# Side-chain replacements in a minibinder against a Microbacterium winged helix protein

The target is a winged helix DNA-binding domain-containing protein from an unclassified Microbacterium.

Target sequence: MDPACLRSDAATLLTALTPGKKRRSTIRGILSTWDMVQVGMPSRETLEATAGALSAAKLITIDDDWRLSLTAEGARIRAIPSGWAGMRTLPSVIEKHLPPLATDPRVTLPAELYDSARADHLRPRRGTPRGLRWFLEWGQPSWRRNRDR

Starting binder sequence: MSRIERFDALIAILEAFDDDDDDDDGRRFRANKRLLIEMTKSARDNGLYDEFESLKELAGHLFRRHYLGQ

Predicted structure:
Amino acid sequence: MDPACLRSDAATLLTALTPGKKRRSTIRGILSTWDMVQVGMPSRETLEATAGALSAAKLITIDDDWRLSLTAEGARIRAIPSGWAGMRTLPSVIEKHLPPLATDPRVTLPAELYDSARADHLRPRRGTPRGLRWFLEWGQPSWRRNRDR
Amino acid sequence: MSRIERFDALIAILEAFDDDDDDDDGRRFRANKRLLIEMTKSARDNGLYDEFESLKELAGHLFRRHYLGQ
Repeated sequence: MDPACLRSDAATLLTALTPGKKRRSTIRGILSTWDMVQVGMPSRETLEATAGALSAAKLITIDDDWRLSLTAEGARIRAIPSGWAGMRTLPSVIEKHLPPLATDPRVTLPAELYDSARADHLRPRRGTPRGLRWFLEWGQPSWRRNRDR
Repeated sequence: MSRIERFDALIAILEAFDDDDDDDDGRRFRANKRLLIEMTKSARDNGLYDEFESLKELAGHLFRRHYLGQ
């Protein structure tokens, strides 16, 4: 893991966790939010290394079922307002407040758990709802998609 | 449409695309919508108007994944 990528990924993971003392996040839920925020999912290796680093820094806990929770310090960092106030949980702002991080090779995310969560995340729920195509084309008139403006 | 009106329109669209199912997929979709709505409202309220296209892209990606598996 590239050390610069580790800090950025750790900030993203903190953003993806549900705040609250009794709130535990599943890998499936983490993938879902991470995918939205970054427009892309982490690899198993990225998520493993990131979770291990945050756990070693005592910003999260990882239970035996691989549900993740924020510690008090993790929650404090996650809640820091950003210079992008409308995006106060943005990973770039959170990244600035992280302590030094290092991977922890003792932390291993089971491949079958990750693969199952990924497959569940990618499964479509149903057909296209009314209006979805209109929204996806919103603000993109056809002359702008292929032409100079 | 004004810069502020675009943010209000995005919020309305996010609220209109719902999944009321009681399963985990529905709960995750609603949680992600809530986060994105909060981000959009905060950007509007703090004058971060250049964030609109990024927020719209996130919404589009959320919908493509949830409804289309794309």

All structures and effects on binding described here come from prediction, not laboratory measurement.

## 1. R65I

The predicted verdict on R65I is a large loss in affinity. In binder helix 3, R65 forms a salt bridge with target D35 and rests against H121 and L122. Isoleucine cannot pair with the carboxylate, which may explain why the mutant has no reliable binding mode.

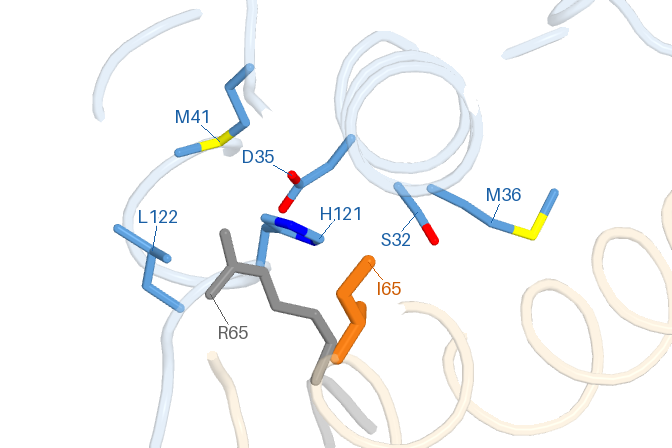
R65I near target D35, H121 and L122, with the old side chain gray, the new one orange and target residues blue. Each close-up shows one of several predicted models, with close polar atoms joined by dashes; the description keeps to bonds found in a majority of the models.

## 2. L10Y+L36Y+E51D

With L10Y+L36Y+E51D in place, predicted binding falls sharply. Binder L10 originally contacts target F135 and W138, while L36 meets target M36 and E51 meets target W84. The tyrosines may crowd these hydrophobic contacts, but the modelled complex is too uncertain to tell.

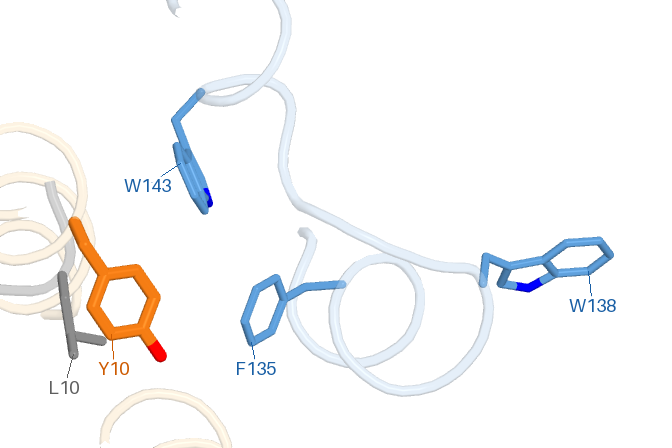
L10Y beside target F135, W138 and W143.

## 3. D21G

Following D21G, the complex shows improved predicted binding, and the replacement is carried forward. Glycine gives up this binder loop position's salt bridges to target R125 and R126, but binder D23 picks up R126. A more flexible loop may position its remaining aspartates better.

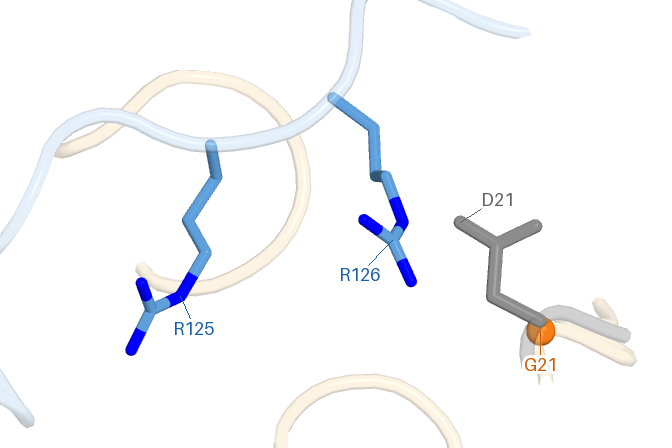
D21G with target R125 and R126.

## 4. A9F+L10I+G60A

The A9F+L10I+G60A mutant's computed affinity drops steeply against the best design so far. In binder helix 1, F9 adds target W134 to the existing W138 contact, but I10 loses target F135 and W138. Binder A60, like glycine, only grazes the target. Binder I13 and K56 also lose interactions with W138, suggesting disturbed aromatic packing, though no replacement is isolated.

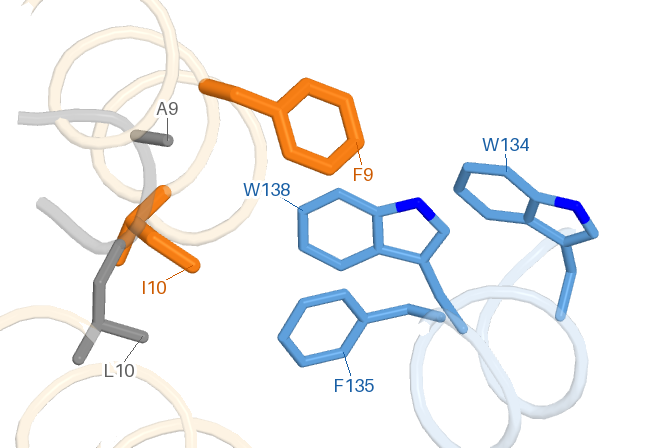
A9F and L10I near target W134, F135 and W138.

## 5. R28Q

R28Q improves predicted target engagement and joins D21G in the best design so far. In binder helix 2, the arginine lies against the target's own R28. Glutamine removes that like-charge pairing and hydrogen-bonds to target T33 and the G29 backbone. These changes apparently outweigh the loss of the binder loop's salt bridges to target R126.

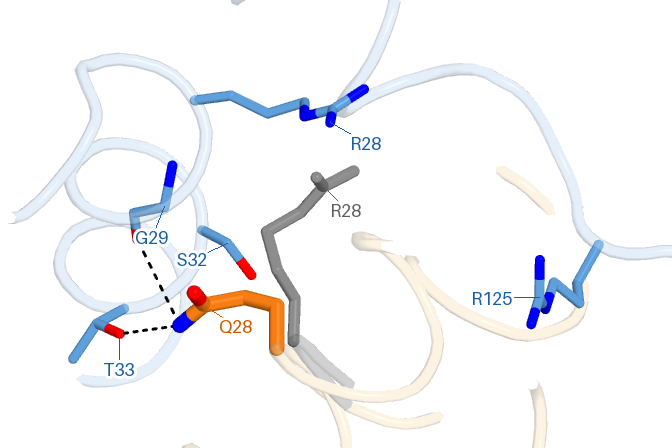
R28Q among target R28, G29, S32 and T33.

## 6. F17D+N32Q+L62Y

For F17D+N32Q+L62Y, the expected result is a severe loss in affinity, with no dependable complex. Aspartate replaces a binder ring lying on target P129, G131 and L132. Glutamine lengthens a side chain that hydrogen-bonds to target S32 and T33, and tyrosine brings a hydroxyl to the contact with target M36. Any of these could contribute.

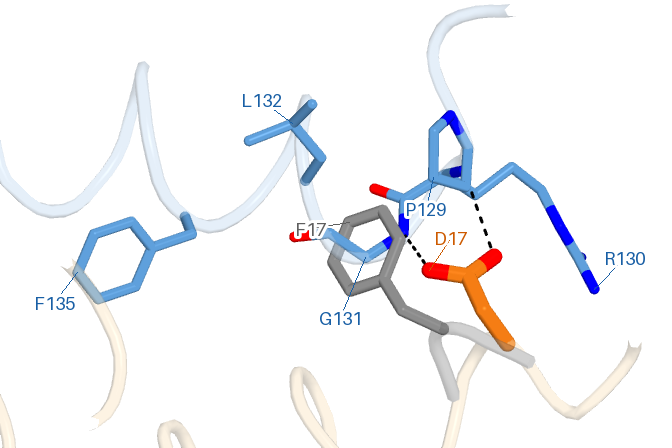
F17D beside target P129, G131 and L132.

## 7. H66R

With H66R in place, modelled binding falls. In binder helix 3, H66 leans on target R125 and shares a backbone hydrogen bond with it. Arginine keeps neither interaction and sets a positive charge nearby, so repulsion is a likely cause.

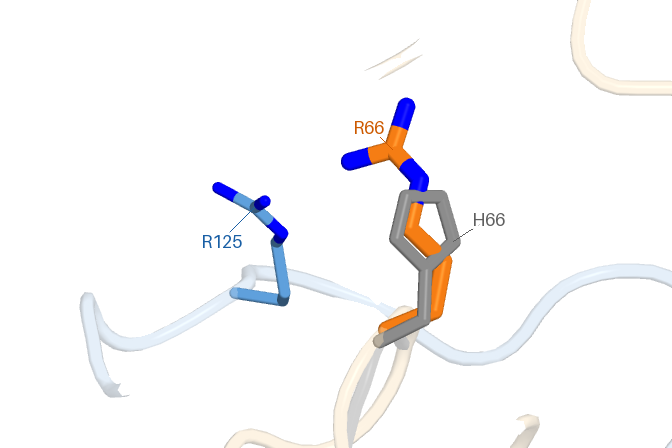
H66R next to target R125.

## 8. G21Y+Q28Y+R65K

Following G21Y+Q28Y+R65K, predicted binding is greatly impaired and the binder's placement is uncertain. Tyrosines displace both the flexible loop glycine and the glutamine bonded to target G29 and T33. Lysine keeps the charge facing target D35 but lacks arginine's hydrogen-bonding geometry. Their effects cannot be separated.

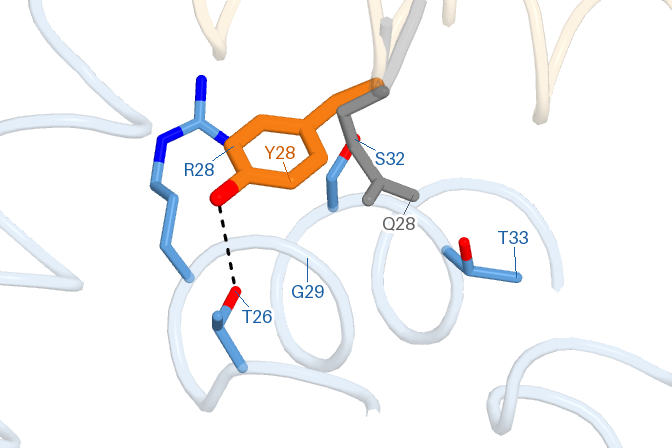
Q28Y near target G29, S32 and T33.

## 9. I13A+L36E+E51A

The I13A+L36E+E51A mutant's predicted affinity decreases greatly, and no credible complex emerges. Alanine shortens binder I13, which nestles against target W134, F135 and W138, while glutamate puts charge where binder L36 meets target M36. These seem likelier causes than losing binder E51, which only brushes target T89.

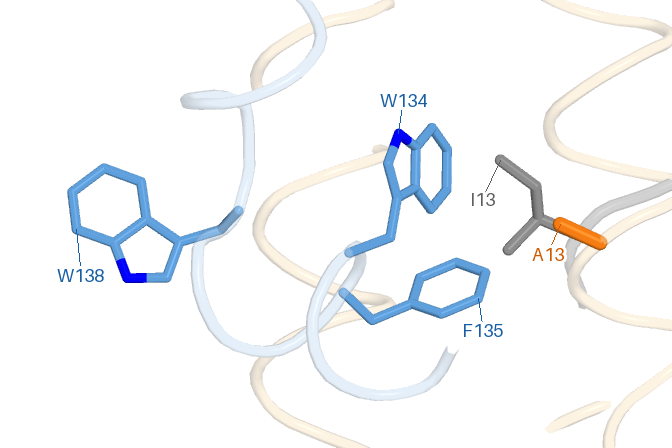
I13A against target W134, F135 and W138.

## 10. K41R

K41R leaves computed target engagement comparable to the best design so far and is not retained. Neither side chain at this binder helix 2 position makes lasting contact with the target, consistent with the neutral result.

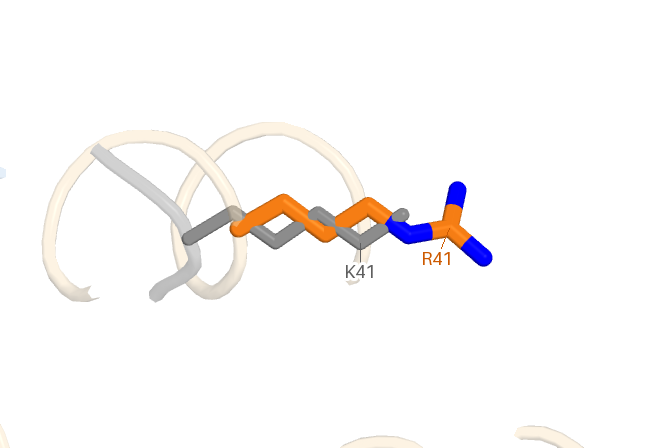
K41R, with no target residue close enough to draw.

## 11. D25Y+E57S+G60V

The prediction for D25Y+E57S+G60V is a loss in affinity. Binder D25 forms salt bridges with target R123 and R125. Tyrosine instead contacts target R28 and R125 and hydrogen-bonds to R123 and the D120 backbone. Binder S57 loses a faint touch on target V39, while V60 settles against target F135 and L136. The new contacts may not repay the lost charge pairing, although crowding by valine is also possible.

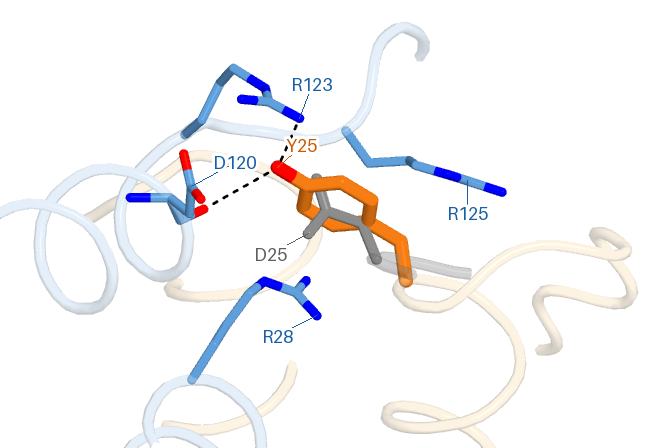
D25Y among target R28, D120, R123 and R125.

## 12. I13G+N32Q+M39H

With I13G+N32Q+M39H in place, expected binding falls heavily, leaving no trustworthy arrangement. Glycine strips away binder I13's contact with the target's aromatic patch and may weaken helix 1. N32Q again alters the binder's partner for target S32 and T33, and histidine makes the contact with target L90 more polar. None is tested alone.

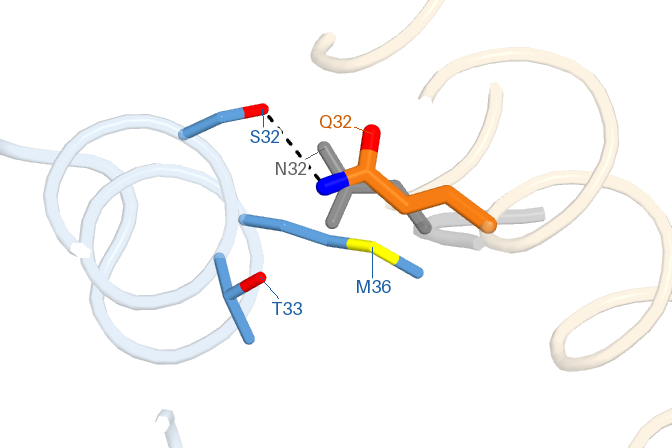
N32Q with target S32, T33 and M36.

## 13. L62I

Following L62I, the complex shows markedly impaired predicted binding. Isoleucine in binder helix 3 still touches target M36, but binder L36 loses that residue and binder Q28 loses its bond to target G29. Branching near the backbone may disturb how the neighbouring helix sits.

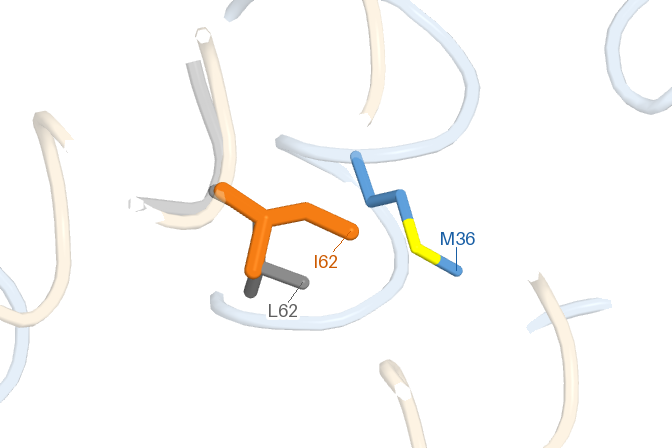
L62I against target M36.

## 14. H61W

The H61W mutant's modelled affinity decreases sharply, with no reliable placement. In binder helix 3, H61 hydrogen-bonds to the side chain and backbone of target D35 and touches V39. The larger indole probably cannot reproduce that polar fit.

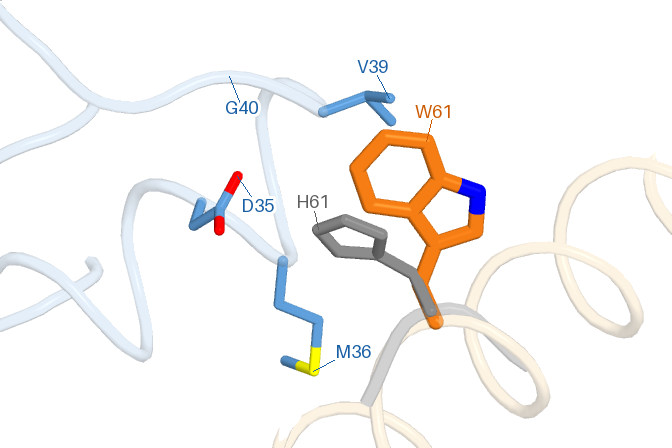
H61W near target D35 and V39.

## 15. Y67L

Y67L reduces predicted target engagement. Near the binder's C-terminus, leucine retains tyrosine's contacts with target P129 and L132, but binder L10 loses target F135 and binder Q28 loses its bond to target G29. The ring may steady the binder's seating, though local contacts do not explain the decline.

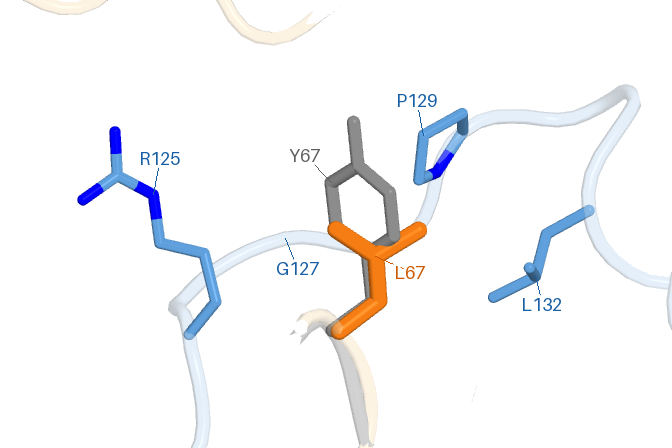
Y67L beside target P129 and L132.

## 16. L62F

L62F is predicted to make no real difference and is not carried forward. Phenylalanine preserves the contact with target M36, while binder L35 gains target T15 and binder L58 gains M36. Set against L62I, this suggests that shape matters more than size here.

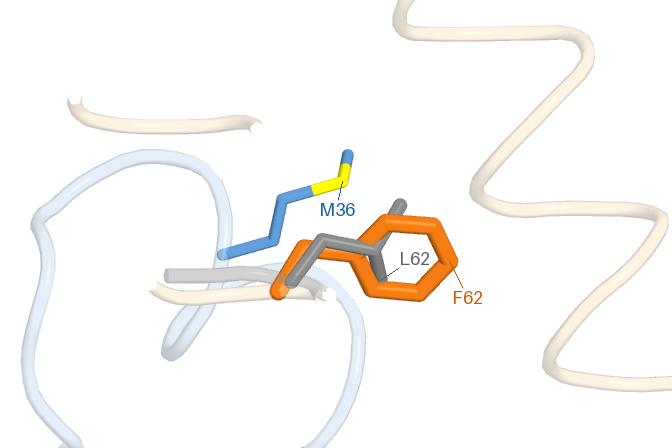
L62F against target M36.

## 17. L35E

With L35E in place, computed binding falls steeply. In binder helix 2, leucine contacts target M36, whereas glutamate meets target M87. Binder Q28 and N32 lose hydrogen bonds to target G29 and T33, respectively. A charge on this hydrophobic face probably unsettles the helix's fit.

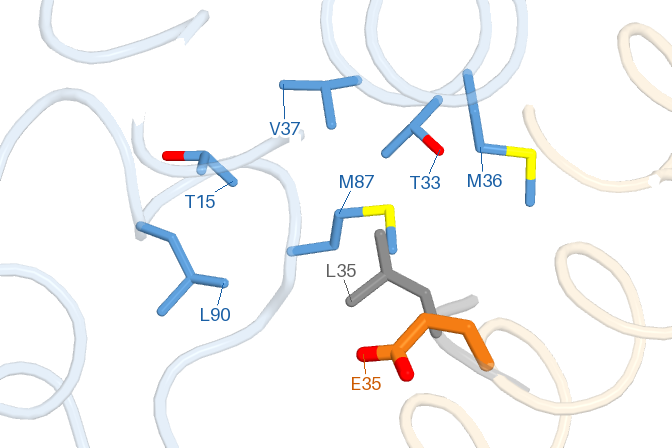
L35E near target T33, M36 and M87.

## 18. A31R+S42A+L58M

Following A31R+S42A+L58M, the complex shows improved predicted binding, and all three replacements are kept. Binder R31 only skims target T18 and G29. A42 contacts target L90, where serine had no stable partner, and binder M58 reaches target M36 and V37 in place of leucine's V39. The binder shifts, and its D19 regains a salt bridge with target R126. Better hydrophobic packing is plausible, but no single replacement can be credited.

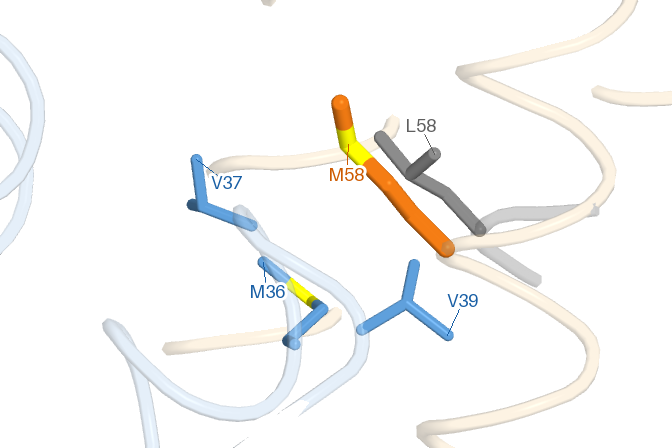
L58M with target M36, V37 and V39.

## The final design and what the target favors

The best design overall carries D21G+R28Q+A31R+S42A+L58M. It has a confidently modelled interface and is predicted to bind far better than the starting design.

Final binder sequence: MSRIERFDALIAILEAFDDDGDDDDGRQFRRNKRLLIEMTKAARDNGLYDEFESLKEMAGHLFRRHYLGQ

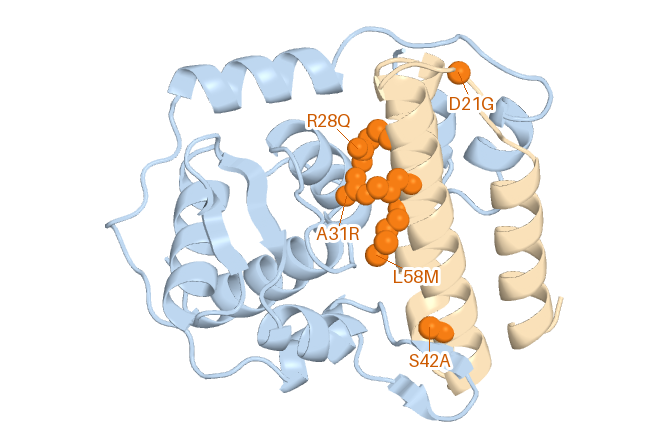
The final complex, with the target pale blue, the binder pale orange and side chains that differ from the start as orange spheres.

The predictions favor hydrophobic coverage of the target's nonpolar patches. Binder L10, I13, F17, F52, F63 and Y67 cover the surface formed by target P129, L132, W134, F135 and W138. Leucine at 67 is less favorable than tyrosine, while evidence for 10, 13 and 17 comes only from combined replacements. Binder L36, M58 and L62 surround target M36, and M39 and A42 meet target L90. Position 62 accepts leucine or phenylalanine but not isoleucine, and position 35 favors leucine over glutamate.

At the polar sites, the predictions favor binder H61 and R65 facing target D35, and neutral amides at binder 28 and 32 near target S32 and T33. Binder D19, D23 and D25 complement the target's arginines, although position 21 does better as glycine than as aspartate. Replacements to avoid include arginine at binder 28 or 66, where it meets target arginines, and tryptophan at 61 or isoleucine at 65, which remove the partners of target D35.